Swaps in a nanobody modelled against a DUF952 domain protein

The target was a DUF952 domain-containing protein from Alphaproteobacteria.

Target sequence: MKVHCNVVYRVFKKEEFEEFKNKELFSGNTLDKESGFIHLSTKKQIFGTITKYYLEEKDLKVVKFNTSDLKHKLKWEKSRDEDFFPHFYGILRFDWITEIL

Starting nanobody, numbered sequentially along the chain: QVQLQESGGGLVQAGGSLRLSCAASGTGFTVLYMGWYRQAPGKERELVASISDDLQTDYADSVKGRFTISRDNAKNTVYLQMNSLKPEDTAVYYCAVAVRDRELGLQLYVYWGQGTQVTVSS

Co-folded model of the target and the binder:
């Protein structure tokens, strides 16, 4: 099954985002490293992601990436709920951010 | 500060319908996402449905085809139409909204309602 998305999103804790900004590279948080890929979201998946994983956070940074910059390392894989989620098998670059929500 | 007013819960027989409402009031914020979670006794809180400000929806598999989420952006109100209710839908249903508040510097912050009981009898 092919997923037709031109953009994907990443939810960051404020501190994670500041580190990403300072280092200009992001290799994943603890969960990402345990999974072997960076977890991303579609726009409609953002709210579920926030409330499932970031419930205690007071301020979050949600950033947008073009799928064209992620190329072959972006894979759409069925997780739970039979929905496809964007998984990135690489290191994110800060200059790939196209928008901060 | 955002305040949430939930309504529409209650007792209903299996196969019946209920409509939940949740209004977000206050000033100085933009509501980006609204949604409903539920928590049954002894279970974790789970997402039921959510809707973005541009009306993109997301549903739990267990409610697809039976529940419909909608929102009225002018009133900052979200609705959950629940049809073909089953005893397994019995839970406390919580409204949740994700807002941007530029005056407080909050890019995205989630507020929760107090919850409303939905009980579906067999």
């Amino acid at each position: 099954m092919k997923v037709h998305c031109n953009v994907v999103y990443r939810v960051f804790k404020k501190e994670e985002f500041e580190e990403f900004k300072n280092k200009e590279l992001f290799s994943g948080n603890t969960l990402d490293k345990e999974s072997g890929f960076i977890h991303l979201s579609t726009k409609k998946q953002i709210f579920g992601t926030i409330t499932k994983y970031y419930l205690e956070e007071k301020d979050l940074k949600v950033v947008k990436f073009n799928t064209s910059d992620l190329k072959h390392k972006l894979k759409w894989e069925k997780s739970r709920d039979e929905d496809f989620f964007p998984h990135f098998y690489g290191i994110l670059r800060f200059d790939w951010i196209t928008e901060i929500l | 500060q955002v305040q949430l007013q939930e309504s529409g819960g209650g007792l209903v027989q299996a196969g019946g319908s209920l409509r939940l409402s949740c209004a977000a009031s206050g000033t100085g914020f933009t509501v980006l996402y609204m949604g409903w979670y539920r928590q049954a006794p002894g279970k974790e809180r789970e997402l039921v449905a959510s809707i973005s400000d541009d009306l993109q929806t997301d549903y739990a598999d267990s409610v697809k085809g039976r529940f419909t989420i909608s929102r009225d952006n002018a009133k900052n109100t979200v609705y959950l139409q629940m049809n073909s209710l089953k005893p397994e839908d019995t839970a406390v249903y919580y409204c949740a909204v994700a807002v941007r508040d530029r005056e407080l510097g909050l890019q995205l912050y989630v507020y929760w309602g107090q919850g409303t009981q939905v009980t579906v009898s067999s």

All structures and outcomes below were computed with a structural model, so they are plausible predictions that no experiment has checked.

The first step put asparagine in place of the binder's Gln56 and glutamate in place of Gln107, and the pair underperformed in silico. In CDR2, Gln56 had rested against the target's Lys43. In CDR3, Gln107 had hydrogen-bonded to the target's Asp59, Lys61 and Leu101. The variant could not be placed reliably on the target. A negative charge near Asp59 may have been unwelcome, but the two swaps could not be judged separately, and the starting design remained the running best.

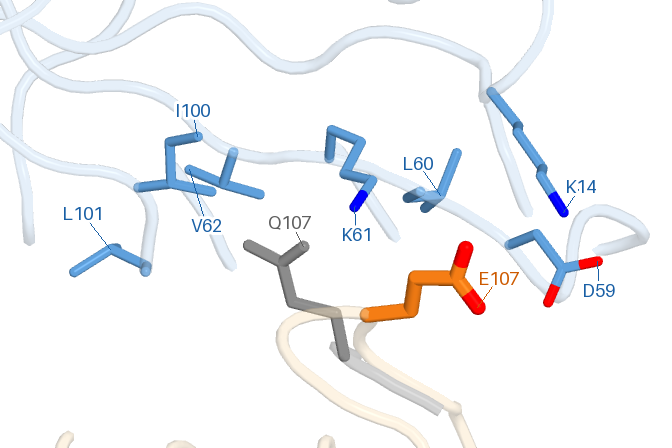
Glutamate in place of Gln107, with the old side chain gray, the new one orange and target residues, including Asp59, Lys61 and Leu101, blue. Throughout, dashed lines are the polar contacts of just the one model drawn; some don't hold up in repeat predictions, and the text doesn't count them.

Glutamate in place of Tyr33, together with arginine in place of Gln56, was predicted to impair binding. Tyr33, in CDR1, had lain against the target's Ile46 and Phe47 and hydrogen-bonded to the backbone of its Lys43. No dependable pose emerged. Losing an aromatic ring from a nonpolar patch and bringing a positive charge up to Lys43 were both possible causes. Neither swap was kept.

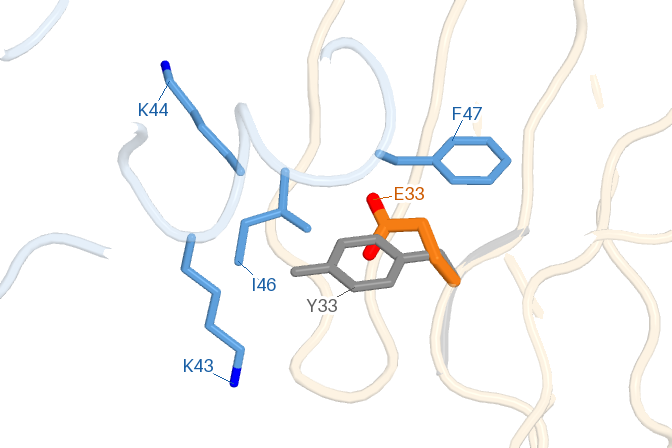
Glutamate in place of Tyr33, laid onto the earlier design's pose, near the target's Lys43, Ile46 and Phe47.

Next came lysine in place of Leu106 and arginine in place of Tyr109, both in CDR3. This design was superior by the score and became the running best. Leu106 had only grazed the target's Lys58 and Asp59, whereas the lysine lay against its Ile100 and Leu101 and made a backbone hydrogen bond to Lys61. Tyr109 had leaned on the target's Lys58, and the arginine instead formed a salt bridge with Asp59. The binder's Gln107 lost its backbone bond to Asp59, and Leu108 came away from the target's Ile50. The loop seemed to have resettled on better terms, though neither swap could claim the gain alone.

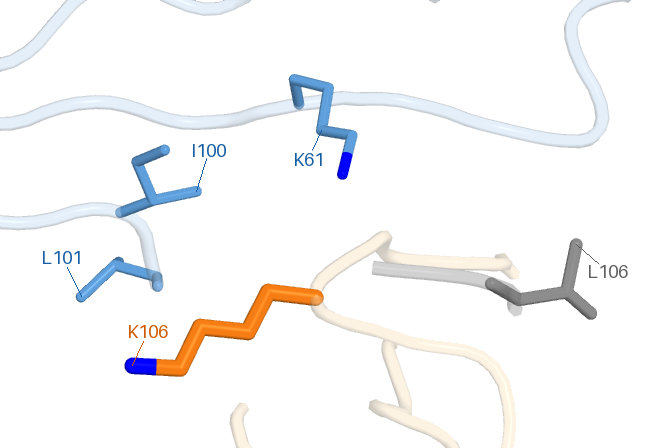
Lysine in place of Leu106, with the old binder laid onto the new pose, beside the target's Lys61, Ile100 and Leu101.

Aspartate in place of Gly35, in CDR1, was expected to hurt badly and was dropped. The glycine had sat just within reach of the target's Phe47, and with aspartate the model found no convincing pose. The likely trouble was a side chain, here also a charged one, in a space that needed to stay open beside the ring.

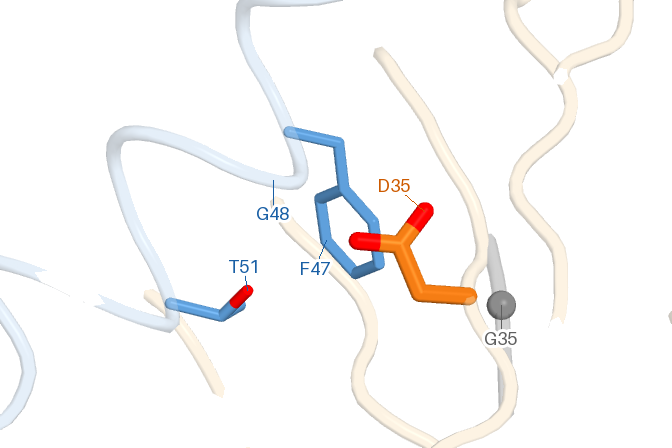
Aspartate in place of Gly35, laid onto the earlier design's pose, near the target's Phe47, Gly48 and Thr51.

With glutamine in place of Asp54, in CDR2, the binder was inferior by the score. The aspartate had formed a salt bridge with the target's Lys43, which the neutral amide hardly reached. A new contact between the binder's Leu32 and the target's Leu101 apparently did not make up for the lost charge pair, and the running best stood.

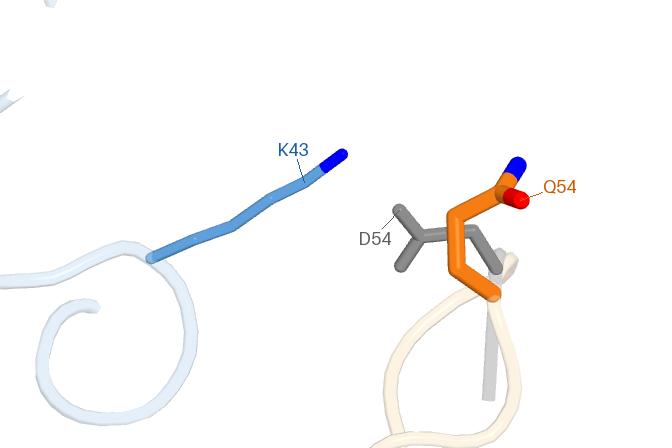
Glutamine in place of Asp54, beside the target's Lys43.

Tyrosine in place of Asp54 also underperformed in silico. The ring did settle against the target's Lys43, but it could not supply a salt bridge. Together, the two swaps suggested that the negative charge mattered more here than simple contact, and Asp54 stayed.

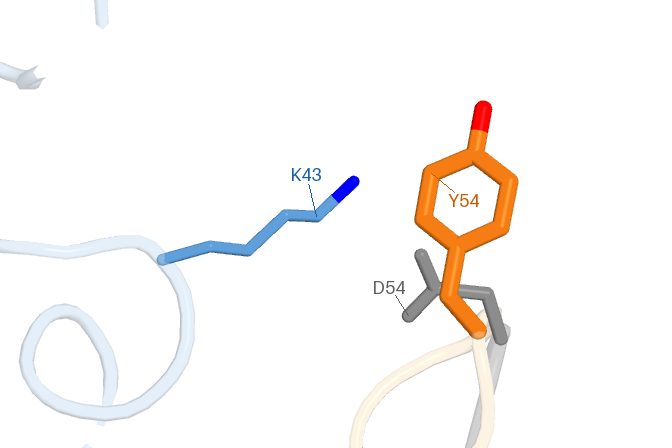
Tyrosine in place of Asp54, beside the target's Lys43.

Serine in place of Thr57 left the score essentially level. Either side chain at this CDR2 position only brushed the target's Lys44, so the missing methyl group probably had little to do at the interface. The threonine was retained.

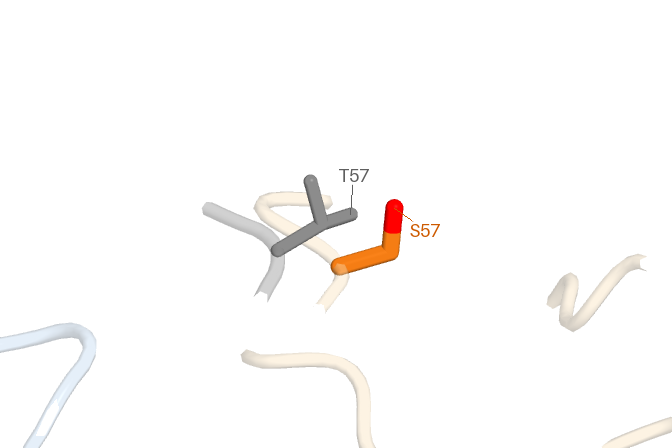
Serine in place of Thr57, with no target residue near enough to be drawn.

The following step combined glutamate in place of Ser50 with phenylalanine in place of Leu108, and it was predicted to impair binding severely. Ser50, in CDR2, had sat against the target's Phe47. Leu108 had paired its backbone with the target's Leu60 while resting on Val62. The variant had no trustworthy pose. A charge against the aromatic ring or extra bulk beside the strand could have been responsible, and both swaps were discarded.

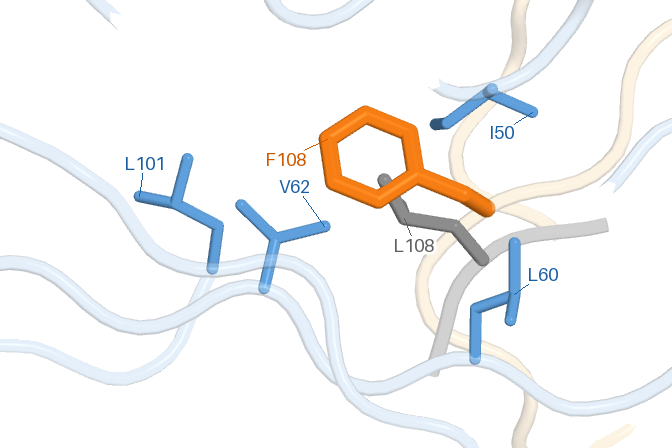
Phenylalanine in place of Leu108, near the target's Ile50, Leu60, Val62 and Leu101.

Phenylalanine in place of Ala96, along with isoleucine in place of Leu108, was expected to hurt. Ala96, at the base of CDR3, had touched the target's Phe47, and a large ring may have crowded that spot. Isoleucine branches closer to the backbone than leucine and might have disturbed the pairing with the target's Leu60. With two swaps and an uncertain pose, the cause stayed open, and the running best was unchanged.

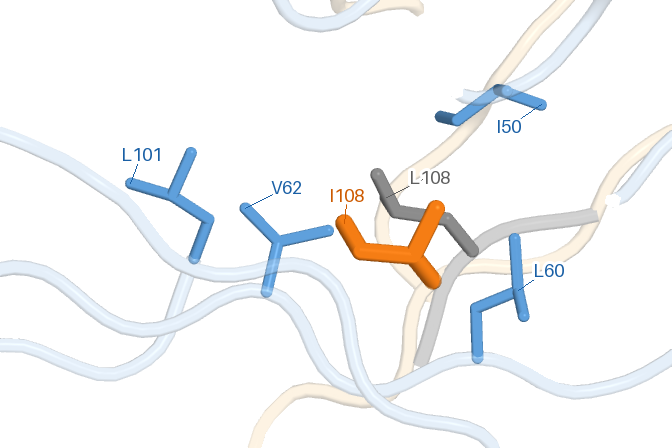
Isoleucine in place of Leu108, near the target's Ile50, Leu60, Val62 and Leu101.

A design with arginine in place of Leu104 and serine in place of Gln107 outperformed the running best in silico and replaced it. Leu104, in CDR3, had made no consistent contact, while the arginine just reached the target's Asp59. Gln107 had by then only been resting on the target's Asp59 and Lys61; the serine stayed against the first and hydrogen-bonded to the second. The binder's Arg109 also gained a hydrogen bond to the backbone of the target's Lys58. The added positive charge and the new bonds could each have contributed.

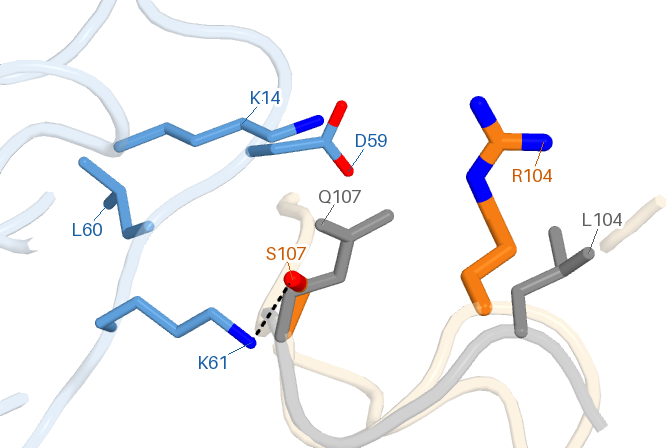
Serine in place of Gln107 and arginine in place of Leu104, near the target's Lys14, Asp59, Leu60 and Lys61.

Leucine in place of Ala98, in CDR3, was predicted to improve binding and was carried forward. The alanine had reached only the target's Phe47, whereas the longer side chain covered Ile50 too, plausibly filling spare room along the helix. Elsewhere, the binder's Asp58 was no longer close to the like charge of the target's Asp83, which may also have helped.

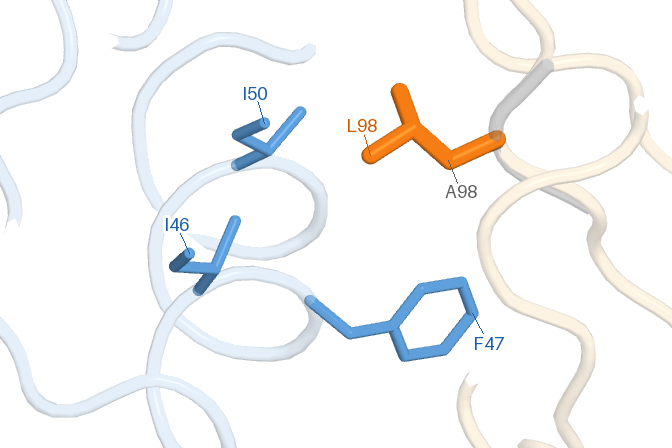
Leucine in place of Ala98, beside the target's Ile46, Phe47 and Ile50.

Leucine in place of Gly35 was far inferior by the score. Unlike the glycine, it pressed on the target's Phe47, and the binder's Val110 now met that ring as well. However, the binder's Tyr33 lost both Ile46 and Phe47, and its framework Leu47 also lost the ring. The new side chain seemed to push better contacts aside, and it was not adopted.

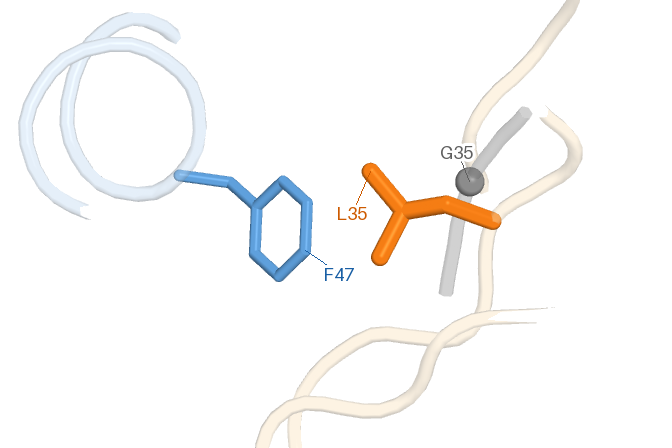
Leucine in place of Gly35, beside the target's Phe47.

Phenylalanine in place of Gly35 likewise underperformed in silico by a wide margin, leaving the running best as it was. Where the glycine had skimmed the target's Phe47, there was now no reliable pose to inspect. Since charged, aliphatic and aromatic side chains had all fared poorly, lack of room was the simplest reading.

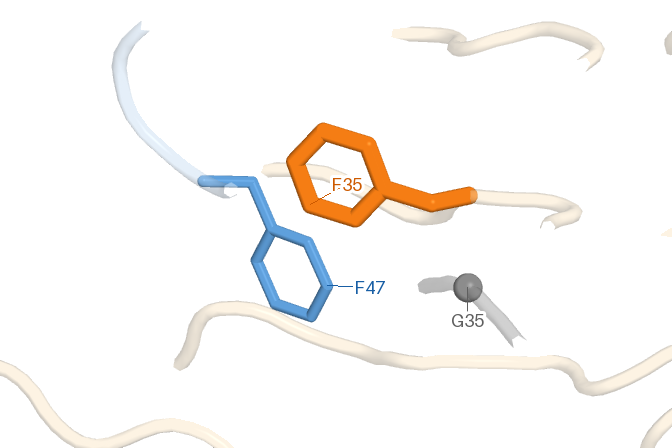
Phenylalanine in place of Gly35, beside the target's Phe47.

Glycine in place of Ala96 was expected to help, and this design became the running best. The alanine by now made only glancing contact with the target's Phe47, as did the glycine, so the differences lay elsewhere. In the binder's framework, Tyr37 gained contact with the target's Leu55, Arg45 hydrogen-bonded to the backbone of Lys52, and Leu47 met Gly48. In exchange, Tyr37 lost its hydrogen bond to the target's Thr51, Leu98 left Phe47, and Arg109 lost its bond to the Lys58 backbone. Removing the methyl group perhaps let the framework sit more snugly on the helix.

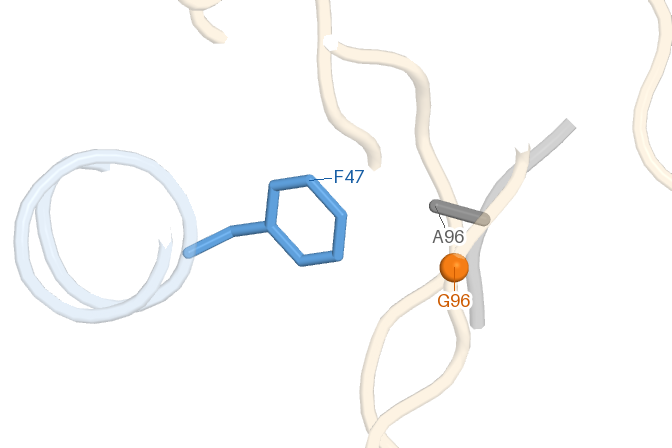
Glycine in place of Ala96, beside the target's Phe47.

Proline in place of Gly35 was predicted to impair binding sharply and was set aside. It made firmer contact with the target's Phe47 than glycine had, as did the binder's Tyr37 and Leu98, but the pose shifted. Tyr33 lost its hold on the target's Lys43 backbone and Ile46, Tyr37 left Leu55, and Arg109 ended up near the like charge of Lys58. Even this compact residue appeared too large, and its rigid backbone may have added strain.

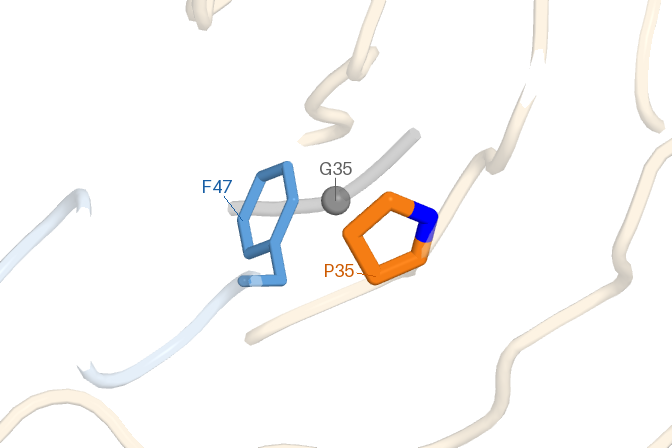
Proline in place of Gly35, beside the target's Phe47.

Asparagine in place of Leu98 made little difference in silico, and the leucine stayed. It had been resting on the target's Ile50, while asparagine only skirted Ile50 and Phe47, and the binder's Leu108 lost contact with the target's Leu101. Those losses did not explain the even outcome, which cast doubt on nonpolar contact as the reason leucine had outperformed alanine.

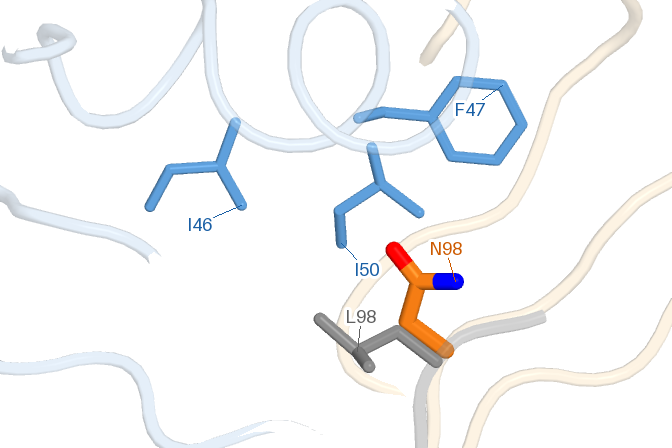
Asparagine in place of Leu98, beside the target's Ile46, Phe47 and Ile50.

Phenylalanine in place of Ser107 was expected neither to help nor to hurt, and the serine was kept. The ring gave up the hydrogen bond to the target's Lys61 and lay across its Lys14, Asp59 and Lys61 instead. Broader contact seemed to offset the lost bond.

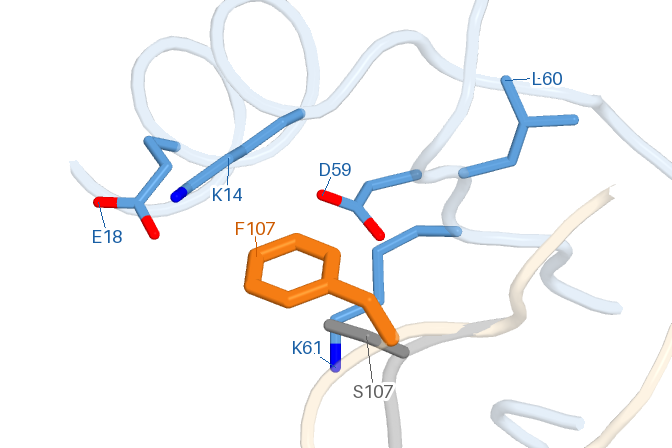
Phenylalanine in place of Ser107, near the target's Lys14, Glu18, Asp59, Leu60 and Lys61.

The best design overall carried Gly96, Leu98, Arg104, Lys106, Ser107 and Arg109. It was far superior to the start by the score, and its interface was predicted with confidence.

Final sequence: QVQLQESGGGLVQAGGSLRLSCAASGTGFTVLYMGWYRQAPGKERELVASISDDLQTDYADSVKGRFTISRDNAKNTVYLQMNSLKPEDTAVYYCGVLVRDRERGKSLRVYWGQGTQVTVSS

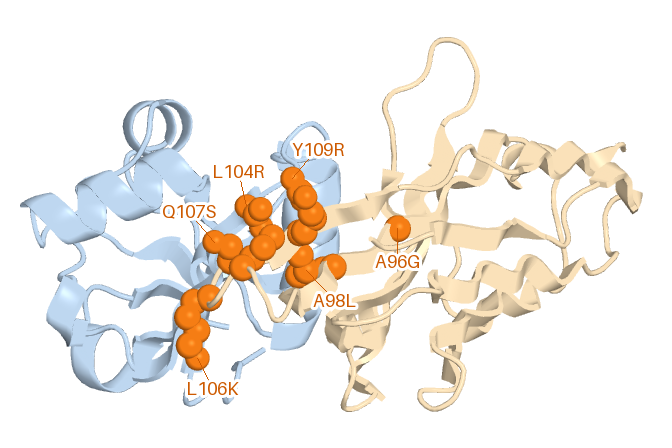
The whole final complex, with the target pale blue, the binder pale orange and the side chains that differ from the start as orange spheres.

The predictions favored a binder that held two parts of this target. On the helical side, the target's Phe47 was surrounded by the binder's aromatic Tyr33 and Trp112, nonpolar Leu47 and small Ser50, with Tyr37 and Arg45 extending the contact toward Leu55. Close to that ring, the model preferred empty space: glycine outperformed alanine at binder position 96 and every replacement tried at 35. Position 98 did about equally well with leucine or asparagine, and position 54 was best with a negative charge facing the target's Lys43.

Along the target's stretch from Lys58 to Val62, the favored CDR3 made backbone hydrogen bonds through Lys106, Leu108 and Val110, and offered Arg104 and Arg109 as salt-bridge partners for Asp59. Position 107 accepted either serine or phenylalanine. The predictions argued most clearly against adding a side chain at binder position 35 or neutralizing Asp54. More tentatively, since these swaps came only in pairs, they disfavored glutamate at 33, 50 or 107, a large ring at 96, and replacing Gln56 or Leu108.